Researcher: The target is a MerR family transcriptional regulator from Pseudomonadota, possibly a single domain of it: MQTDITLSFEEIVRIGQCRREWLLELIEEDIISIEGRPEQAQFSGFQLARVRRAARISRDFDAGIPALGLIMRLLDEVEELRKPRPQADAAETV

The starting design is a 78-residue minibinder: SRRLVREARLGVAEALAGYLDGDPRVTHEDVIRVLENAIRVYKRYGRSRSDKVLYYLFKAVLPVFRRRLRRARRARGQ

How does it sit on the target?

Modeller: Every structure and binding outcome here is computed, not measured. The binder lays helices 1 and 3 against a helical, largely hydrophobic surface. From helix 1, Arg9, Leu10, Ala13 and Glu14 cover the target's Leu74, Glu77, Val78 and Leu81, while Leu20 meets target Ile57. From helix 3, Val53 and Leu57 touch target Leu70 and Ile71, and Val61, Val64 and Phe65 gather around target Phe61. Salt bridges join binder Arg9, Asp21 and Arg68 to target Glu77, Arg53 and Asp60, respectively.

Researcher: With that as the baseline, what about Leu10 to Lys together with Asp21 to Arg? The leucine rests on target Glu77 and Leu81, and the aspartate pairs with target Arg53.

Modeller: Predicted affinity decreases, and no reliable pose emerges. Lost hydrophobic packing or repulsion between the arginines could be responsible, but the two changes cannot be separated.

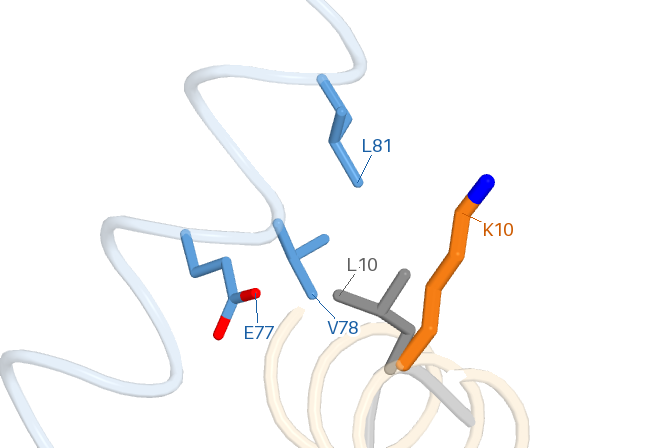
Leu10 to Lys, overlaid on the earlier pose, with the old side chain gray, the new one orange, and target Glu77, Val78 and Leu81 blue. These views use one predicted model apiece and draw its polar contacts as dashes; the discussion ignores those that don't recur across predictions.

Researcher: Leu16, in helix 1, just grazes target Leu75. What does Leu16 to Val do?

Modeller: This mutant is a poorer predicted binder, with an uncertain placement. Valine's shorter reach and lower helix propensity may both count against it.

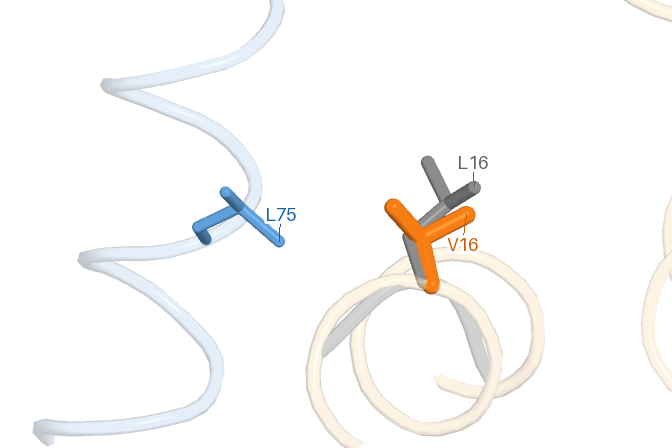
Leu16 to Val, overlaid on the earlier pose beside target Leu75.

Researcher: And Leu20 to Glu, where helix 1 leans on target Ile57?

Modeller: Predicted affinity falls. The new contacts are unclear, but a carboxylate probably pays a price for shedding water against a hydrophobic neighbor.

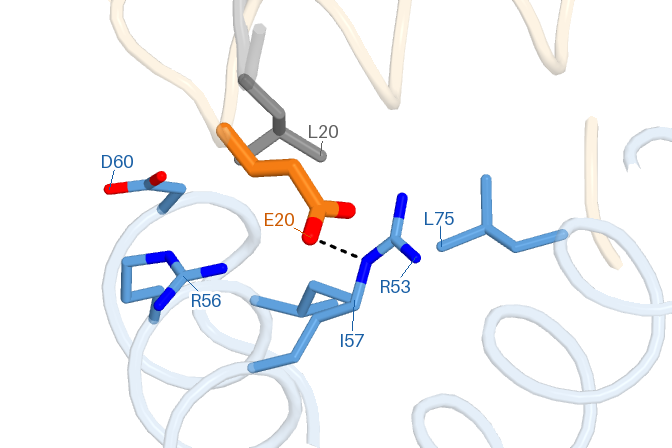
Leu20 to Glu, with target Arg53, Ile57 and Asp60.

Researcher: In helix 3, Val64 touches target Phe61. How does Val64 to Asp fare?

Modeller: It is computed to be unfavorable, and the binder finds no dependable position. Aspartate is likely a poor partner for the aromatic ring, and target Asp60 may repel it.

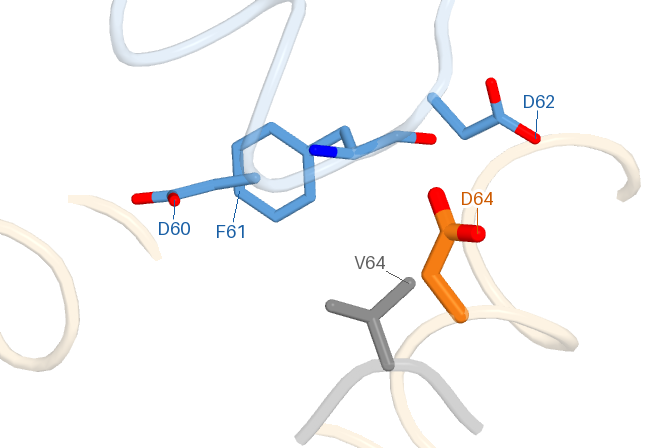
Val64 to Asp, with target Asp60, Phe61 and Asp62.

Researcher: What about Val12 to Tyr? That helix 1 valine only brushes target Leu74.

Modeller: The mutant is expected to be a weaker binder, so the starting design remains the baseline. The ring may be too bulky here, though there is no trustworthy pose to confirm that.

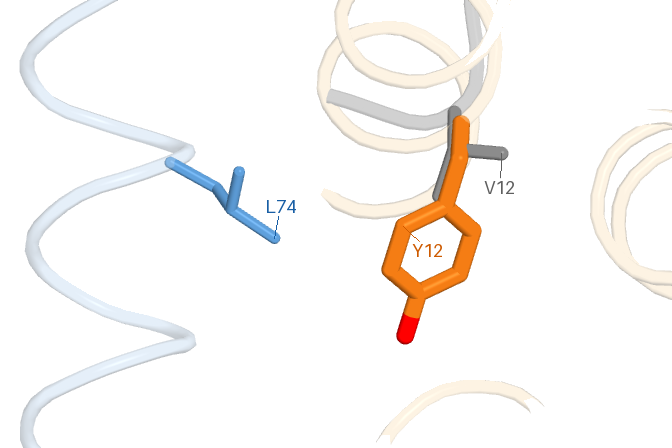
Val12 to Tyr, with target Leu74.

Researcher: Arg68, in helix 3, lies against target Asp60 and forms a salt bridge with it. What happens with Arg68 to Ala?

Modeller: Predicted affinity is about the same, and the change is not kept. The pose shifts, bringing Ala68 onto target Phe61. Binder Arg9 trades target Leu74 and Glu77 for Val78 and Leu81, binder Leu10 leaves Glu77, and binder Leu16 gains Leu74. The new packing may offset the lost salt bridges.

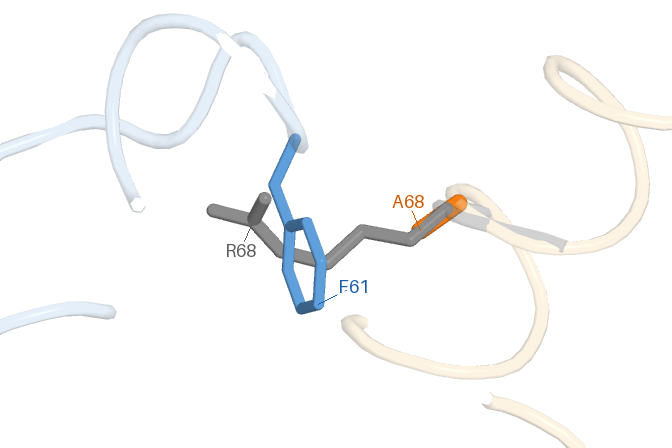
Arg68 to Ala near target Phe61, with the old binder overlaid on the new pose.

Researcher: And Arg68 to Lys, at that same contact with target Asp60?

Modeller: Predicted affinity rises sharply, and this becomes the baseline. Lys68 keeps the salt bridge without arginine's packing against Asp60, and binder Leu16 gains contact with target Phe61. The slimmer cation may let the helices settle more snugly.

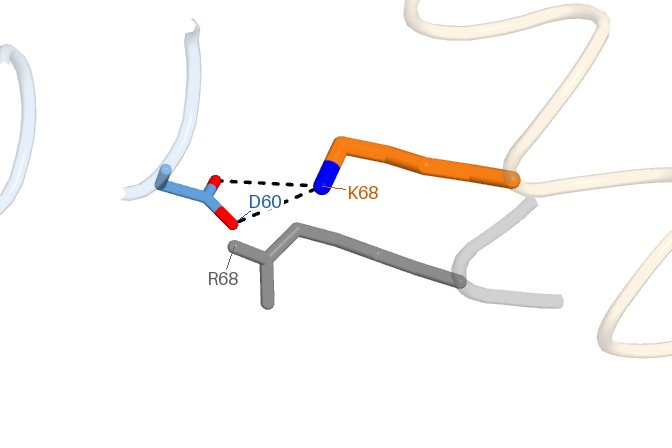
Arg68 to Lys, with target Asp60.

Researcher: Binder Arg9 touches target Leu74 and pairs with Glu77, while Phe58, in helix 3, skims the same leucine. What about Arg9 to Phe with Phe58 to Asn?

Modeller: That is a far poorer predicted binder, with no convincing pose. It removes a charge partner and puts a polar group beside a hydrophobic patch, and either could be costly.

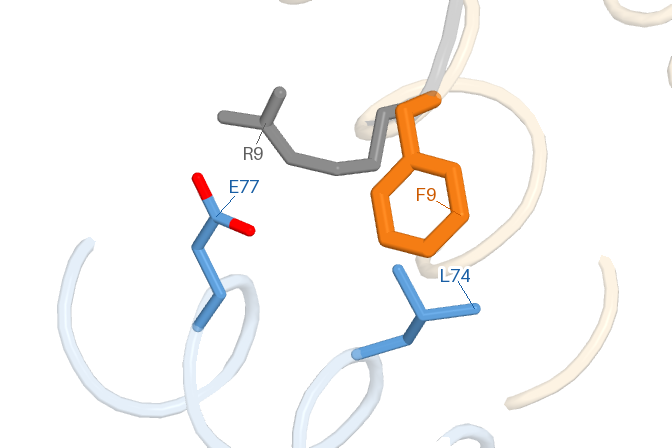
Arg9 to Phe, overlaid on the earlier pose beside target Leu74 and Glu77.

Researcher: Phe58 has only that light contact with target Leu74. What does Phe58 to Met do by itself?

Modeller: Predicted affinity falls steeply. Met58 makes no lasting target contact, binder Leu16 loses target Phe61, and binder Val53 loses target Leu70. The ring may brace the surrounding interface, doing more than its direct contact suggests.

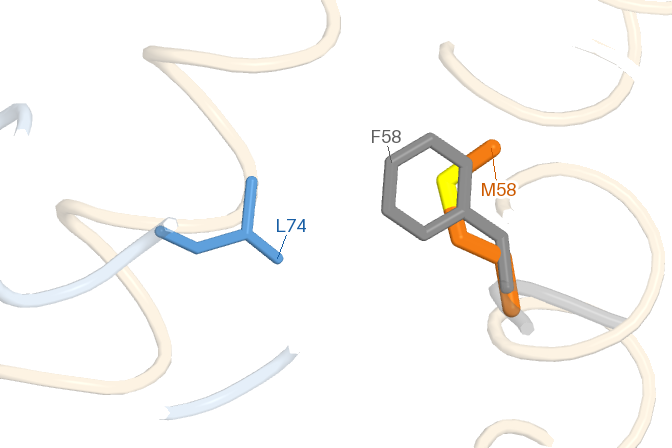
Phe58 to Met, with target Leu74.

Researcher: In the baseline, binder Leu20 touches target Ile57 and Phe61, and binder Leu57 sits among target Ala67, Leu70 and Ile71. How about Leu20 to Met plus Leu57 to Tyr?

Modeller: The pair is computed to be strongly unfavorable, and its placement is unresolved. Tyrosine might crowd a site that suits leucine, but the methionine could also contribute.

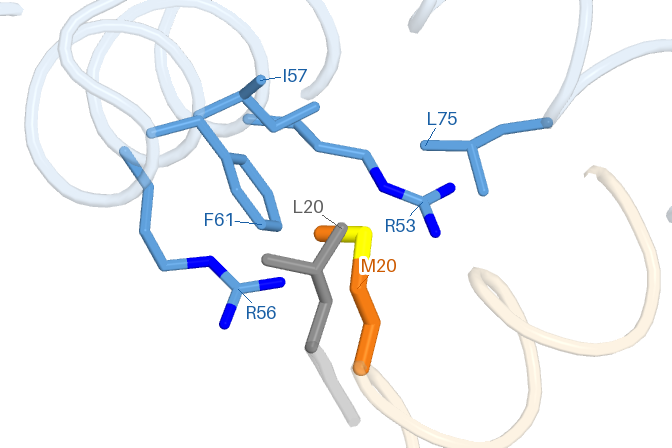
Leu20 to Met, with target Ile57, Phe61 and Leu75.

Researcher: Leu54, in helix 3, scarcely reaches target Leu70 and Leu74. What comes of Leu54 to Phe?

Modeller: Predicted affinity holds about level, so leucine stays. The ring does pack against both target leucines, and the contacts don't explain why that brings no gain.

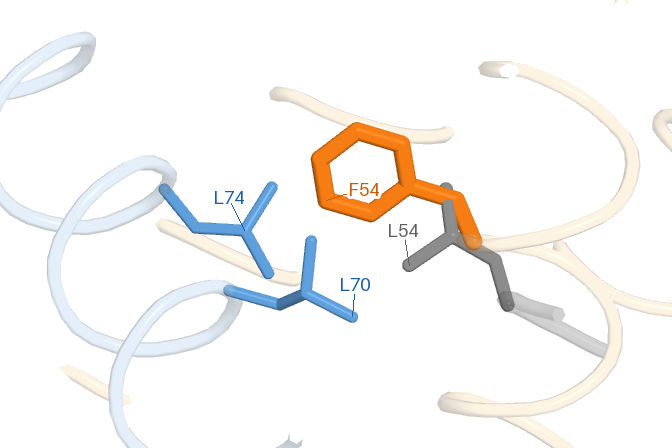
Leu54 to Phe, with target Leu70 and Leu74.

Researcher: And Glu14 to Ile, where helix 1 meets target Val78?

Modeller: It is a comparable predicted binder and is not carried forward. Ile14 still touches Val78, while binder Val61 loses target Phe61. Extra hydrophobicity at position 14 seems to offer little overall.

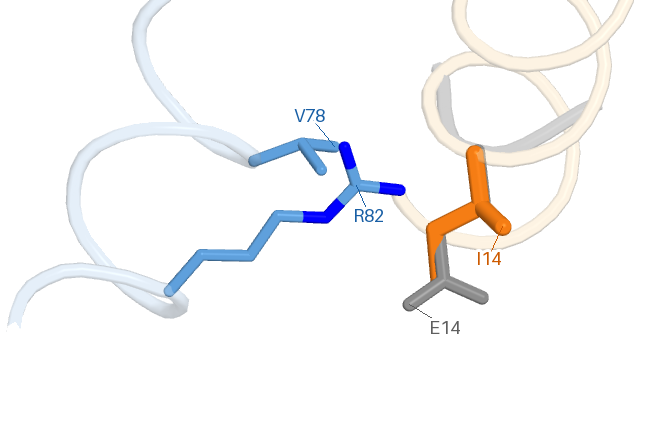
Glu14 to Ile, with target Val78 and Arg82.

Researcher: The binder's Val61, in helix 3, rests against the target's Phe61. What about Val61 to Leu?

Modeller: Predicted affinity increases, and Leu61 joins Lys68 in the baseline. It contacts the same ring, so the likely advantage is a closer fit from the longer side chain, perhaps helped by leucine's preference for helices.

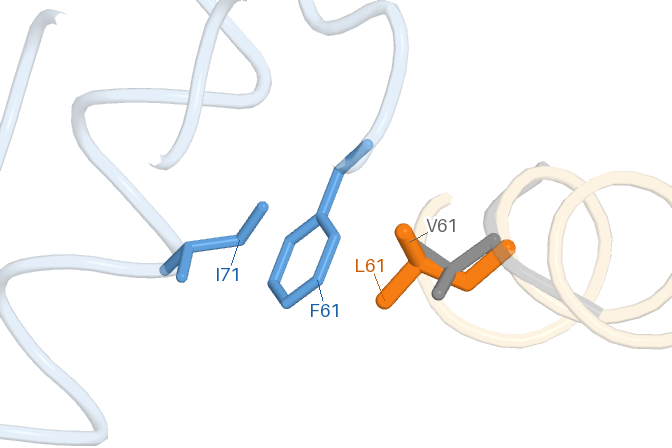
Val61 to Leu near target Phe61 and Ile71, with the old binder overlaid on the new pose.

Researcher: Ser50, in helix 3, has no consistent contact with the target. How does Ser50 to Tyr fare?

Modeller: Predicted affinity hardly moves, and the baseline stands. Tyr50 reaches target Arg73, and binder Arg9 adds packing against target Glu77, but these contacts apparently contribute little.

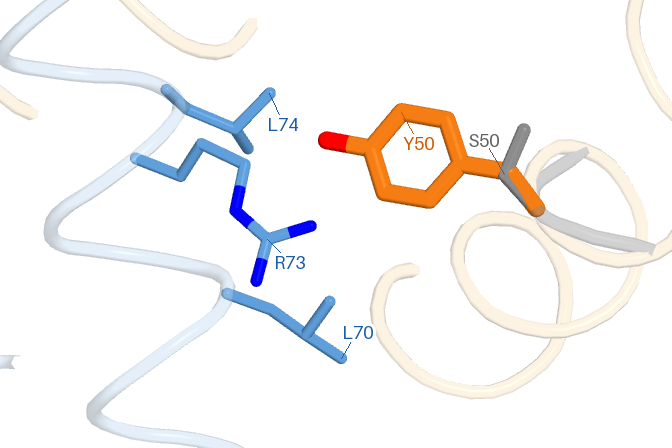
Ser50 to Tyr near target Leu70, Arg73 and Leu74, with the old binder overlaid on the new pose.

Researcher: Tyr19, in helix 1, lies against target Phe61. What does Tyr19 to Ser do?

Modeller: It is computed to be roughly neutral, and tyrosine stays. Ser19 only grazes the ring, while binder Leu20 picks up target Asp60. The other side chains around Phe61 may make the tyrosine dispensable.

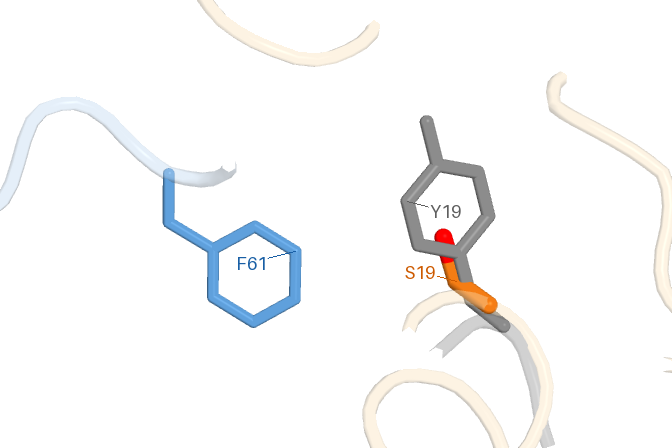
Tyr19 to Ser, with target Phe61.

Researcher: What about Ser50 to Tyr combined with Val53 to Ala? The serine has no regular partner, and the valine, a helical turn away, touches target Leu70.

Modeller: This mutant is expected to be a stronger binder, and both changes enter the baseline. Tyr50 contacts target Leu70 as well as Arg73, Ala53 keeps Leu70, and binder Arg9 adds packing against target Glu77. Since the tyrosine alone makes little difference, alanine seems to matter, by itself or in partnership. Its small size may let helix 3 approach more closely.

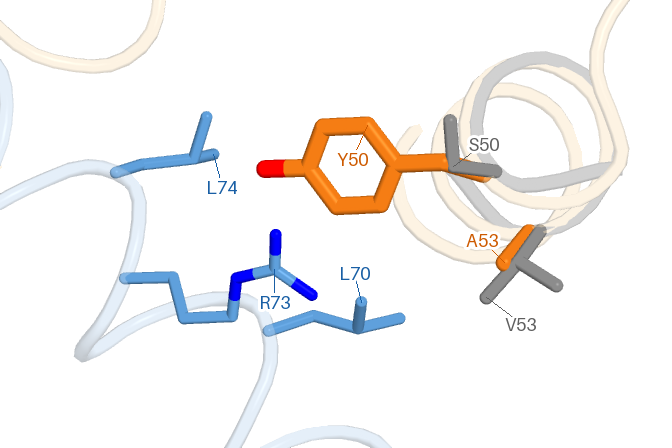
Ser50 to Tyr and Val53 to Ala near target Leu70, Arg73 and Leu74, with the old binder overlaid on the new pose.

Researcher: Phe65, in helix 3, packs against target Phe61. What follows from Phe65 to Arg?

Modeller: Predicted affinity decreases, so phenylalanine stays. Arg65 still touches the ring and adds a hydrogen bond to the backbone of target Asp60, but that probably cannot repay the cost of putting a charge into a hydrophobic cluster.

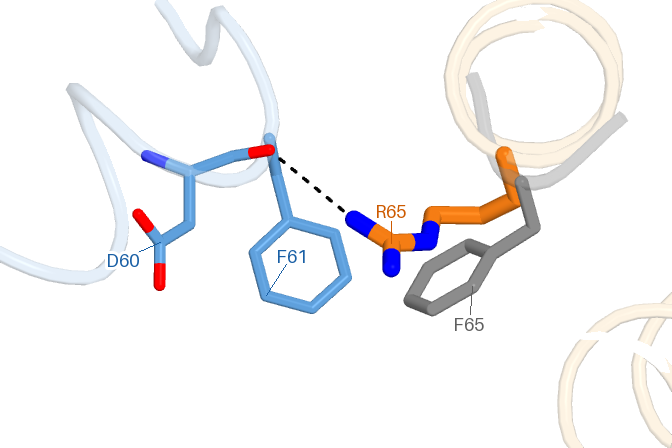
Phe65 to Arg, with target Asp60 and Phe61.

Researcher: And Tyr50 to Asp, where the binder's ring lies on target Leu70 and Arg73?

Modeller: Predicted affinity is essentially unchanged, and the baseline keeps tyrosine. Asp50 makes no persistent target contact, which suggests that the earlier pair owes more to Ala53 than to the ring.

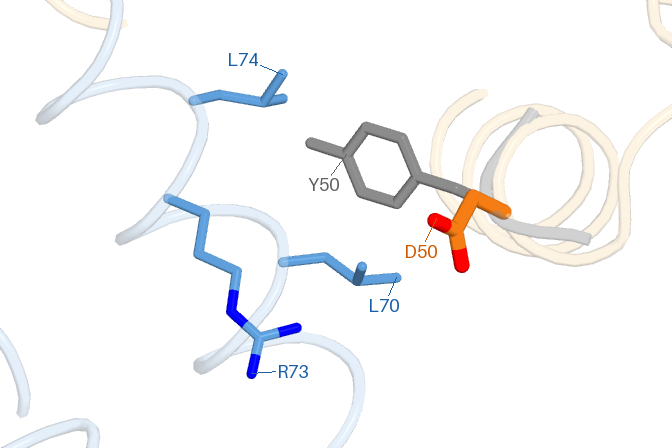
Tyr50 to Asp, with target Leu70, Arg73 and Leu74.

Researcher: Which design ranks highest overall?

Modeller: The one carrying Ser50 to Tyr, Val53 to Ala, Val61 to Leu and Arg68 to Lys: SRRLVREARLGVAEALAGYLDGDPRVTHEDVIRVLENAIRVYKRYGRSRYDKALYYLFKALLPVFRRKLRRARRARGQ

It is a far better predicted binder than the starting design, with a confidently modelled interface. In this complex, Lys68 engages target Asp60 through a hydrogen bond to its backbone, and binder Leu54 and Phe58 both pack against target Leu74.

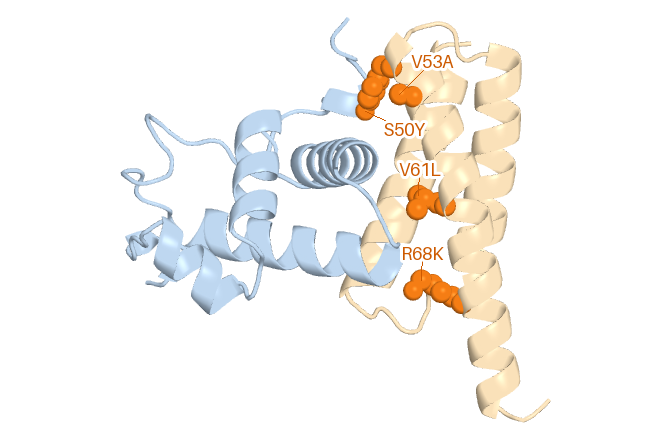
The whole final complex, with the target pale blue, the binder pale orange, and side chains that differ from the start as orange spheres.

Researcher: So what does this target want from a binder?

Modeller: The predictions favor well-fitted hydrophobic cover for target Phe61 and the neighboring Ile57, Leu70, Ile71 and Leu74. On the binder, that means leucines at 16, 20 and 61, valine at 64, and phenylalanines at 58 and 65. They also favor a small alanine at 53, facing target Leu70, and especially lysine at 68, facing target Asp60. Binder Arg9, Leu10, Asp21 and Leu57 look worth keeping, though the evidence comes only from paired changes.

Binder positions 14, 19, 50 and 54 tolerate the alternatives tried, so added contacts alone do not guarantee higher predicted affinity. The predictions argue against acidic side chains at 20 or 64, arginine at 65, a bulky tyrosine at 12, shortening Leu16, and giving up the ring at 58.